The target is the ferredoxin subunit of a non-heme iron oxygenase from an unclassified Mesorhizobium, and the binder is an antibody Fv with heavy (HC) and light (LC) chains.

Target sequence: MANEKWVEAVGITDVPVDDVVRWDHEGLSYAIYRLGGDEFFASSNICTHEHAYLSEGFLEHGVIECPRHSGRFDVRTGDPLGAPVCDAVKIFPVKVENGSVFVQVEG

Starting Fv: VH: EVQLVESGGGLVQPGGSLRLSCAASGFTYGFYIQHWVRQAPGKGLEWVASIRSNSGITSYADSVKGRFTISADTSKNTAYLQMNSLRAEDTAVYYCARKDKPLYGDTSLNKEYWGQGTLVTVSS VL: DIQMTQSPSSLSASVGDRVTITCRASQSIDNYLAWYQQKPGKAPKLLIYSASYLQSGVPSRFSGSRSGTDFTLTISSLQPEDFATYYCQQRDSYPYTFGQGTKVEIK

In silico complex, binder last:
Amino acid sequence: MANEKWVEAVGITDVPVDDVVRWDHEGLSYAIYRLGGDEFFASSNICTHEHAYLSEGFLEHGVIECPRHSGRFDVRTGDPLGAPVCDAVKIFPVKVENGSVFVQVEG
Amino acid sequence: EVQLVESGGGLVQPGGSLRLSCAASGFTYGFYIQHWVRQAPGKGLEWVASIRSNSGITSYADSVKGRFTISADTSKNTAYLQMNSLRAEDTAVYYCARKDKPLYGDTSLNKEYWGQGTLVTVSS
Amino acid sequence: DIQMTQSPSSLSASVGDRVTITCRASQSIDNYLAWYQQKPGKAPKLLIYSASYLQSGVPSRFSGSRSGTDFTLTISSLQPEDFATYYCQQRDSYPYTFGQGTKVEIK
Repeated sequence: MANEKWVEAVGITDVPVDDVVRWDHEGLSYAIYRLGGDEFFASSNICTHEHAYLSEGFLEHGVIECPRHSGRFDVRTGDPLGAPVCDAVKIFPVKVENGSVFVQVEG
Repeated sequence: EVQLVESGGGLVQPGGSLRLSCAASGFTYGFYIQHWVRQAPGKGLEWVASIRSNSGITSYADSVKGRFTISADTSKNTAYLQMNSLRAEDTAVYYCARKDKPLYGDTSLNKEYWGQGTLVTVSS
Repeated sequence: DIQMTQSPSSLSASVGDRVTITCRASQSIDNYLAWYQQKPGKAPKLLIYSASYLQSGVPSRFSGSRSGTDFTLTISSLQPEDFATYYCQQRDSYPYTFGQGTKVEIK
């Protein structure tokens, strides 16, 4: 059933606390977020409001702000927050094993 | 290497105006959050204003709202603080501070920079 | 506005002493708390971000901790270069308010 393909993405130390890094895999770009030191999240790196990389925006209070036109998304859920109105960003499951962040991508 | 240099401070009479500049060098990325923080002589730090370089969204301390305007010119890698209707209590060293977003592939953590300050004295 | 109450206002200490400075937020600010060091005639220097994470290049004798709305900066063994004024700053919501400062003086 679930095509659970867990891919080793980045080391936990590669993601600054309360920040985001870009991870590219098989032609797709992902954003990997670190909250509160121990929580990691992943989303598509492409802002749904504007064609821009979310990893180039600022993460504040669990909210990622797109560097173009200030579209904002909850990194836990992918939900857009306030104006401007836009579609949710796709969220991907993550897990931390052996000092690395793994992302569950779809095959 | 990476530097912020404030300028535009000086002596001004109450009710007067000054424009502070914060020139950045050594930066290659245009998305940043610029802050102004001031310190009255012998006193603590007070946040004054912030601007997001991409969106132009600003925030101000209540003590300066309506009198000060923060702006950024990303093409010149420079931020400004226009100070109007100056009062004696605005006398302070004004610091610019800036948080930059690292470029893809840059492993540097938390890129926060401070200038060395420029003195504004509001006195008759 | 979130008020940051910092204590003590000043303290005297000797080289080698353990120094503890506290900062209390008037409401929850999660872990969005920074600690700064400032020496006379110099700009503030970031020591700790996100309550407990050491800025690059800051000596490991500095540490930060959080208990609810109470935050603590600790210097485990005071060195001559640590005589300075220390400020906390909340970064949860604008205005990003500072505590009033703690001056650490040589005894």

The site spans the target's Pro16 to Val21, Arg34 to Asp38 and much of Ser55 to Ser70, mixing acidic and hydrophobic side chains. Numbering is sequential along each chain, and residues without HC or LC belong to the target. Every structure and outcome here is computed from models of the interface, not measured.

## Round 1: HC F31E and Y104F

HC Phe31 in CDR-H1 rests against Glu56, Gly57, Phe58 and Pro67, while HC Tyr104 in CDR-H3 leans on Arg22. What do F31E and Y104F do?

Prediction: The pair strongly destabilizes the complex, leaving no reliable binding mode. Glutamate probably suits this partly greasy, partly acidic patch poorly, though Y104F may contribute.

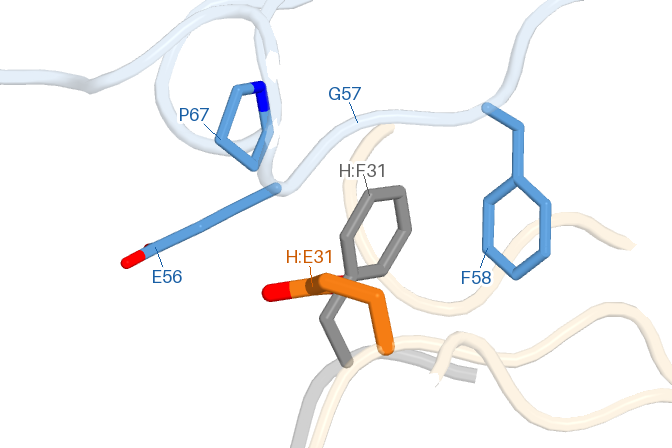
HC F31E beside Glu56, Gly57, Phe58 and Pro67, with the old side chain gray, the new one orange and target residues blue. Here and below, any dashes link polar atoms that lie close in one sampled model; a bond that most other predictions lack is treated as absent in the text.

## Round 2: LC N31F and D92Y

LC Asn31 in CDR-L1 grazes Asp18 and Gly36, and LC Asp92 in CDR-L3 hydrogen-bonds to His61 through its backbone. How do the aromatic substitutions N31F and D92Y fare?

Prediction: They come out far behind. The model cannot place the antibody with confidence, so contacts offer no explanation.

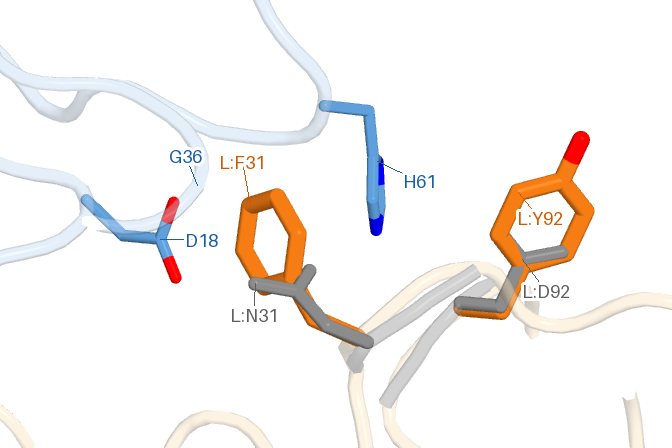
LC N31F and D92Y, laid onto the earlier pose, with Asp18, Gly36 and His61.

## Round 3: HC Y104N and LC R91Y

HC Tyr104 contacts Arg22, and the backbone of LC Arg91 in CDR-L3 bonds to His61. What follows from Y104N with R91Y?

Prediction: Predicted affinity increases, making this the incumbent. HC Asn104 forms a backbone hydrogen bond to Glu56, while LC Tyr91 only brushes Asp18 and His61. A repositioned CDR-H3 may help, but the effects cannot be separated.

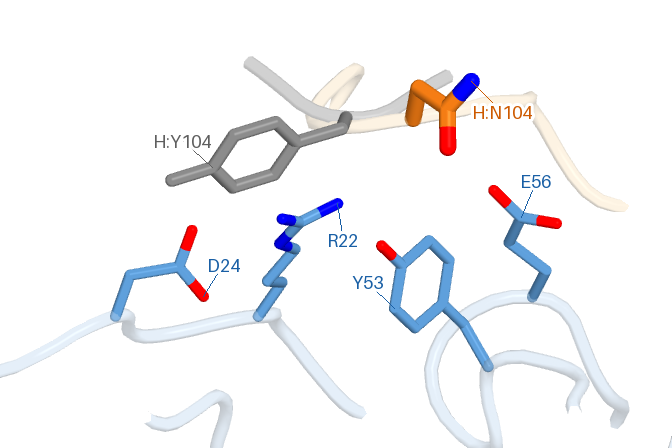
HC Y104N with Arg22, Asp24, Tyr53 and Glu56.

## Round 4: HC I33V and L103D

HC Ile33 in CDR-H1 sits against Phe58, and HC Leu103 in CDR-H3 skims Glu56. Do I33V and L103D help or hurt?

Prediction: The complex is destabilized. HC Val33 still reaches Phe58, and HC Asp103 makes no lasting contact. Thinner packing, or extra negative charge near an acidic surface, could be responsible.

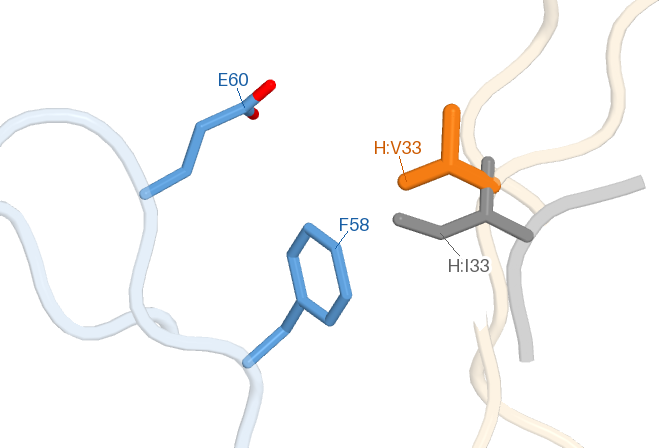
HC I33V with Phe58 and Glu60.

## Round 5: HC K99D and K101L

In CDR-H3, HC Lys99 lies against Phe58, while HC Lys101 forms a salt bridge with Asp19 and runs along Glu56, Gly57 and Phe58. What happens with K99D and K101L?

Prediction: Affinity decreases sharply in the model, and no dependable pose emerges. Lysine offers hydrocarbon for packing and a positive tip for carboxylates, a combination neither replacement supplies.

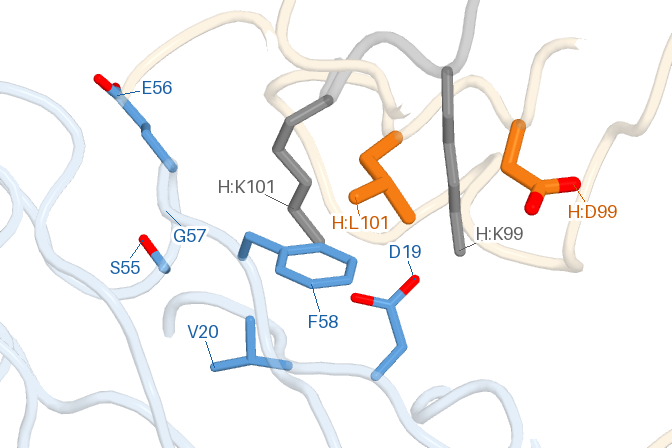
HC K99D and K101L with Asp19, Val20 and Ser55 through Phe58.

## Round 6: HC D106N and L109V

Further along CDR-H3, HC Asp106 has no stable partner and HC Leu109 touches Pro16. Where do D106N and L109V land?

Prediction: They come out ahead and join the incumbent. HC Val109 keeps Pro16, and HC Asn106 stays unengaged. Elsewhere, HC Asn110 settles against Asp19, HC Asn54 bonds to Ser70, and LC Asp92 gains a hydrogen bond to His61. Shedding a negative charge and some bulk may let the antibody seat better.

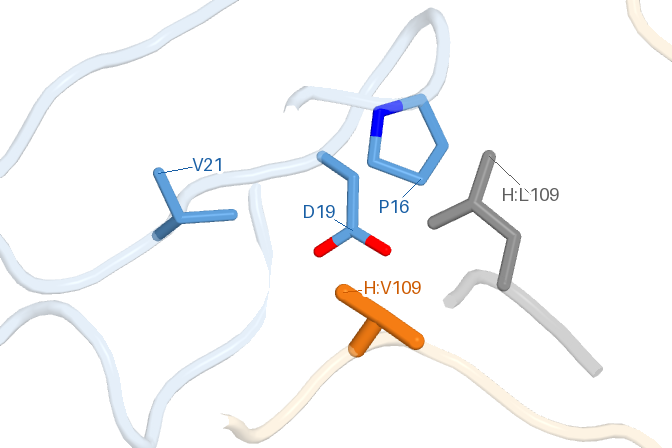
HC L109V with Pro16, Asp19 and Val21, the old binder laid onto the new pose.

## Round 7: HC S55A and N110R

HC Ser55 in CDR-H2 lightly contacts Glu65 and Ser70. HC Asn110 in CDR-H3 bonds to Asp19 through side chain and backbone, and packs against it and Phe58. What comes of S55A with N110R?

Prediction: Predicted affinity decreases. HC Arg110 keeps the backbone bond and reaches Asp18's backbone, but loses the side-chain bond to Asp19 and forms no salt bridge. Added positive charge apparently needs the right geometry, although S55A may also cost something.

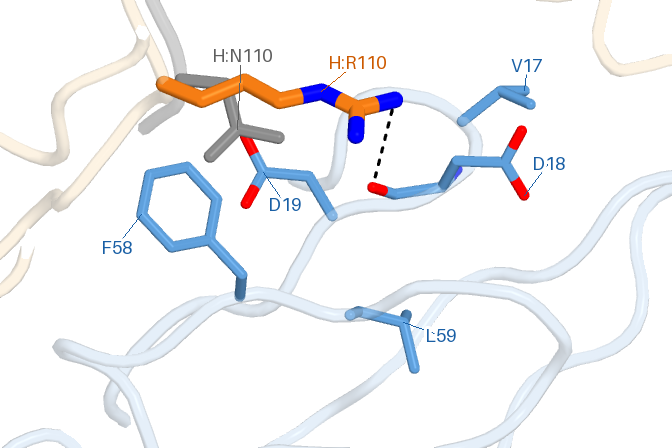
HC N110R with Val17, Asp18, Asp19, Phe58 and Leu59.

## Round 8: HC R52D and V109G

HC Arg52 in CDR-H2 forms salt bridges with Glu60 and Glu65, and HC Val109 rests on Pro16. How does the complex respond to R52D and V109G?

Prediction: It is greatly destabilized. HC Asp52 sits close to Glu65, so attraction likely becomes repulsion. HC Gly109 trades the Pro16 contact for a backbone bond to Asp19.

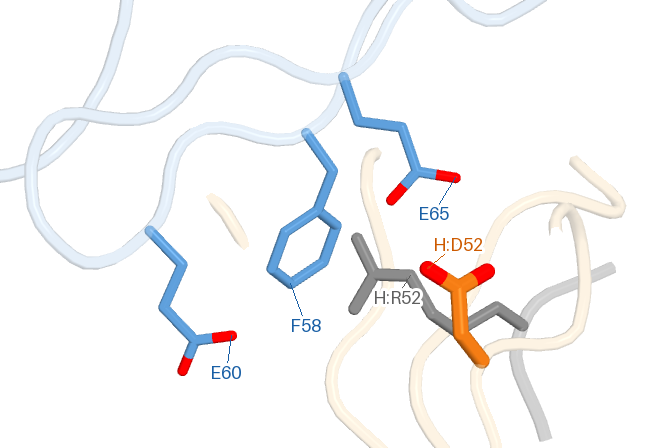
HC R52D with Phe58, Glu60 and Glu65.

## Round 9: HC I33Q and V109L

HC Ile33 meets Phe58, and HC Val109 meets Pro16. What if I33Q is paired with V109L, a return to the starting residue?

Prediction: The variant falls far behind. HC Gln33 still touches Phe58, but HC Leu109 now lacks a consistent contact, and HC Asn54 loses its bonds to Glu65 and Cys66. A polar amide may be a poor neighbor for the ring, shifting nearby loops.

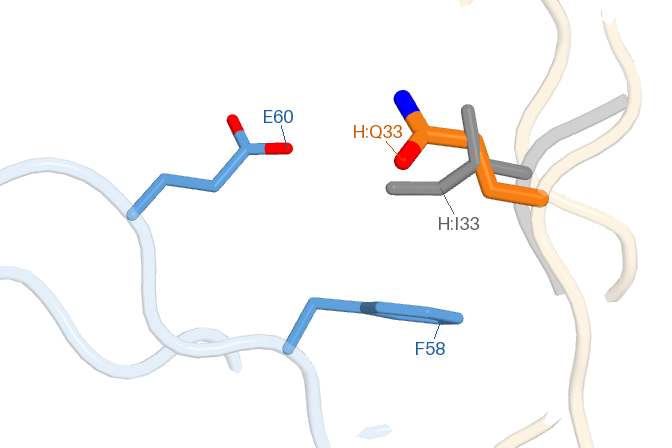
HC I33Q with Phe58 and Glu60.

## Round 10: LC N31Y and Y91K

In the incumbent, LC Asn31 has no regular partner and LC Tyr91 just reaches His61. What do N31Y and Y91K bring?

Prediction: They stabilize the complex and are carried forward. LC Tyr31 packs against Asp18 and Gly36, hydrogen-bonding to the former and to the latter's backbone. LC Lys91 restores the backbone bond to His61, and HC Lys99 gains a salt bridge with Glu60. Tyrosine's hydroxyl may offer what phenylalanine could not in round 2, but the accompanying substitutions differ.

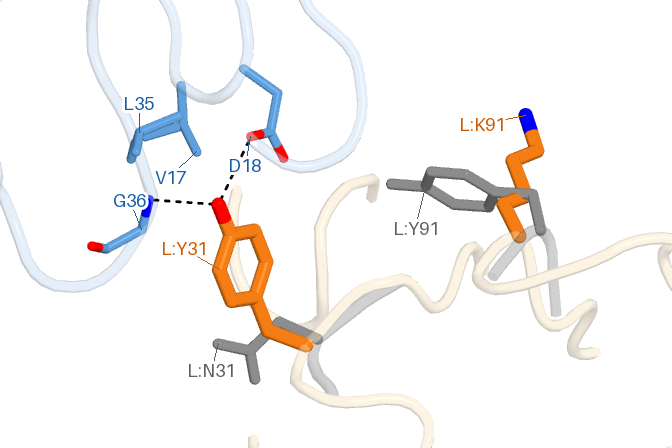
LC N31Y and Y91K with Val17, Asp18, Leu35 and Gly36.

## Round 11: HC S55A and D100S

HC Ser55 sits at the fringe of Glu65 and Ser70, and HC Asp100 in CDR-H3 grazes Phe58. Do S55A and D100S matter?

Prediction: Modelled affinity decreases. Both new residues remain marginal, but HC Lys101 loses its Asp19 salt bridge and Phe58 packing. HC Asp100 may help shape the loop, though S55A also appeared in the setback of round 7.

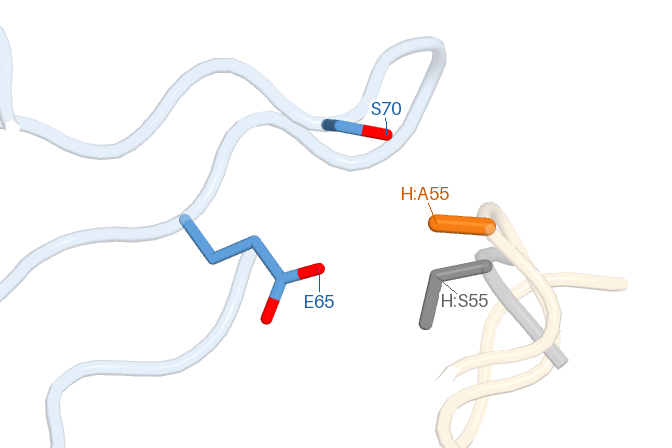
HC S55A with Glu65 and Ser70.

## Round 12: HC F31V and LC Y32G

HC Phe31 now covers Gly57, Phe58, Glu65 and Pro67, while LC Tyr32 in CDR-L1 lies against His61. What is the effect of F31V and Y32G?

Prediction: Computed affinity decreases steeply. HC Val31 retains only Phe58, and LC Gly32 loses hold of His61. The smaller residues presumably leave too much surface uncovered.

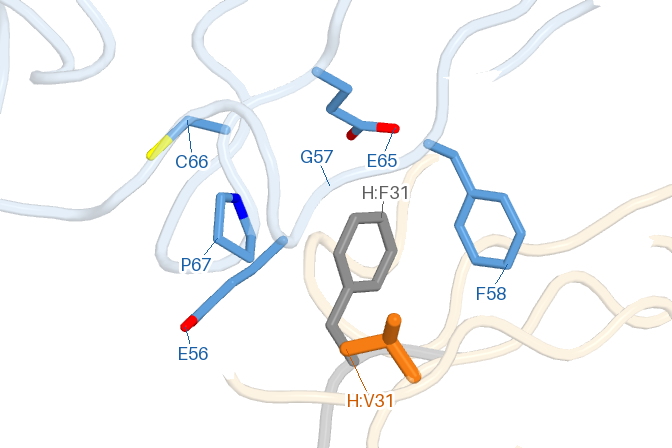
HC F31V with Glu56, Gly57, Phe58, Glu65, Cys66 and Pro67.

## Round 13: HC Y29H and LC D92L

HC Tyr29 in CDR-H1 makes no persistent contact, and LC Asp92 bonds to His61 through its backbone. How do Y29H and D92L compare?

Prediction: They come out behind. HC His29 stays unengaged and LC Leu92 preserves the backbone bond, so the contacts do not explain the loss.

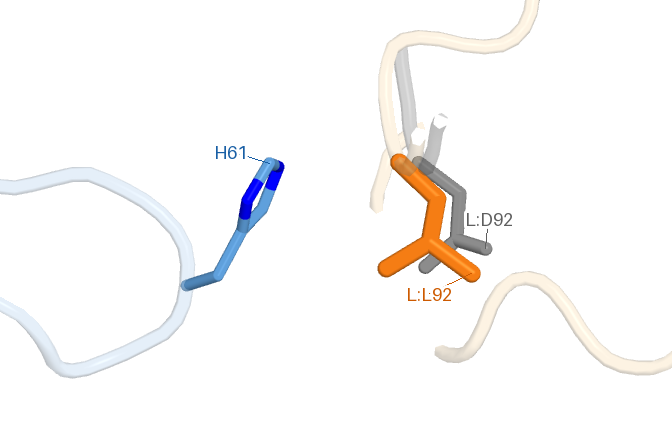
LC D92L with His61.

## Round 14: HC Y32W and LC S50N

HC Tyr32 in CDR-H1 brushes Phe58, and LC Ser50 in CDR-L2 hydrogen-bonds to Asp18. What do the larger Y32W and S50N do?

Prediction: The pair destabilizes the complex. LC Asn50 keeps the bond and adds packing against Val17 and Asp18, while HC Trp32 remains peripheral. Crowding is possible, but the contacts reveal no clear cause.

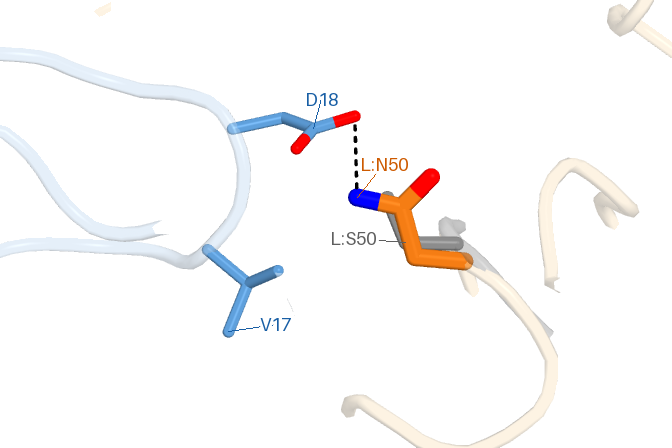
LC S50N with Val17 and Asp18.

## Round 15: HC F31Y and LC Y32S

HC Phe31 spans the patch from Gly57 to Pro67, and LC Tyr32 contacts His61. What happens with F31Y and Y32S?

Prediction: The design lands far behind, without a trustworthy pose. An added hydroxyl might fit badly at HC 31, but losing the LC ring, as in round 12, could suffice.

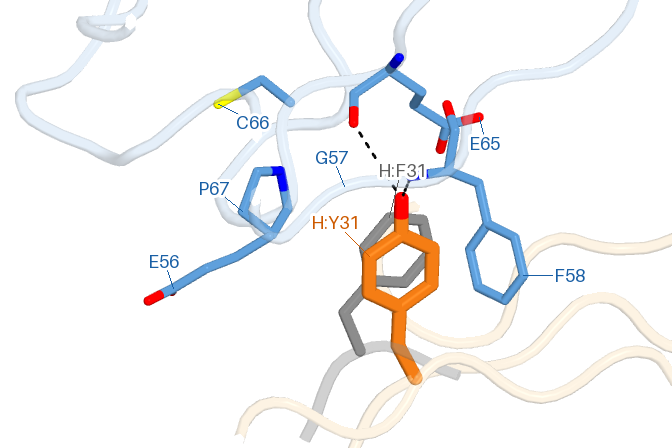
HC F31Y with Glu56, Gly57, Phe58, Glu65, Cys66 and Pro67.

## What this target wants

The best design comes from round 10 and carries HC Y104N, D106N and L109V with LC N31Y and R91K. It comes out far ahead of the start in the prediction, with a confidently modelled interface.

Final Fv: VH: EVQLVESGGGLVQPGGSLRLSCAASGFTYGFYIQHWVRQAPGKGLEWVASIRSNSGITSYADSVKGRFTISADTSKNTAYLQMNSLRAEDTAVYYCARKDKPLNGNTSVNKEYWGQGTLVTVSS VL: DIQMTQSPSSLSASVGDRVTITCRASQSIDYYLAWYQQKPGKAPKLLIYSASYLQSGVPSRFSGSRSGTDFTLTISSLQPEDFATYYCQQKDSYPYTFGQGTKVEIK

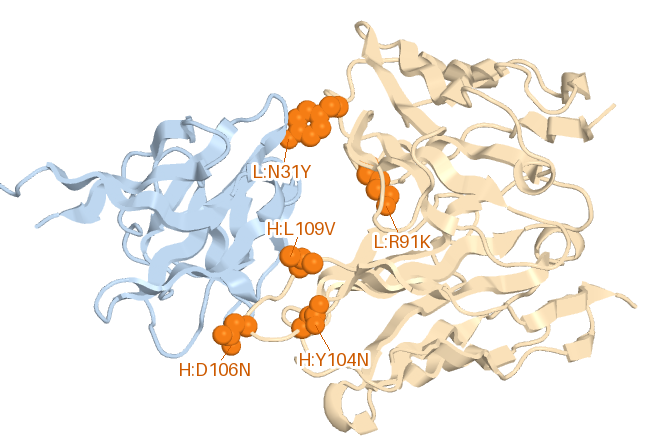
The final complex, with the target pale blue, the binder pale orange and side chains differing from the start as orange spheres.

The predictions favor hydrophobic cover around Phe58 from HC Phe31 and Ile33, and well-placed positive charges: HC Arg52 for Glu60 and Glu65, HC Lys99 for Glu60, and HC Lys101 for Asp19. Compact polar residues supply hydrogen bonds, with HC Asn54 at Glu65 and Ser70, HC Asn110 at Asp19, and LC Ser50 at Asp18.

Toward the edges, they favor HC Val109 on Pro16, LC Tyr31 across Asp18 and Gly36, and LC Tyr32 against His61, which the backbones of LC 91 and 92 also hold.

They disfavor new acidic residues facing this site, shrinking the aromatic contacts, and assuming that extra bulk or positive charge will help by itself. Because substitutions always came in pairs, each single-position preference remains an inference.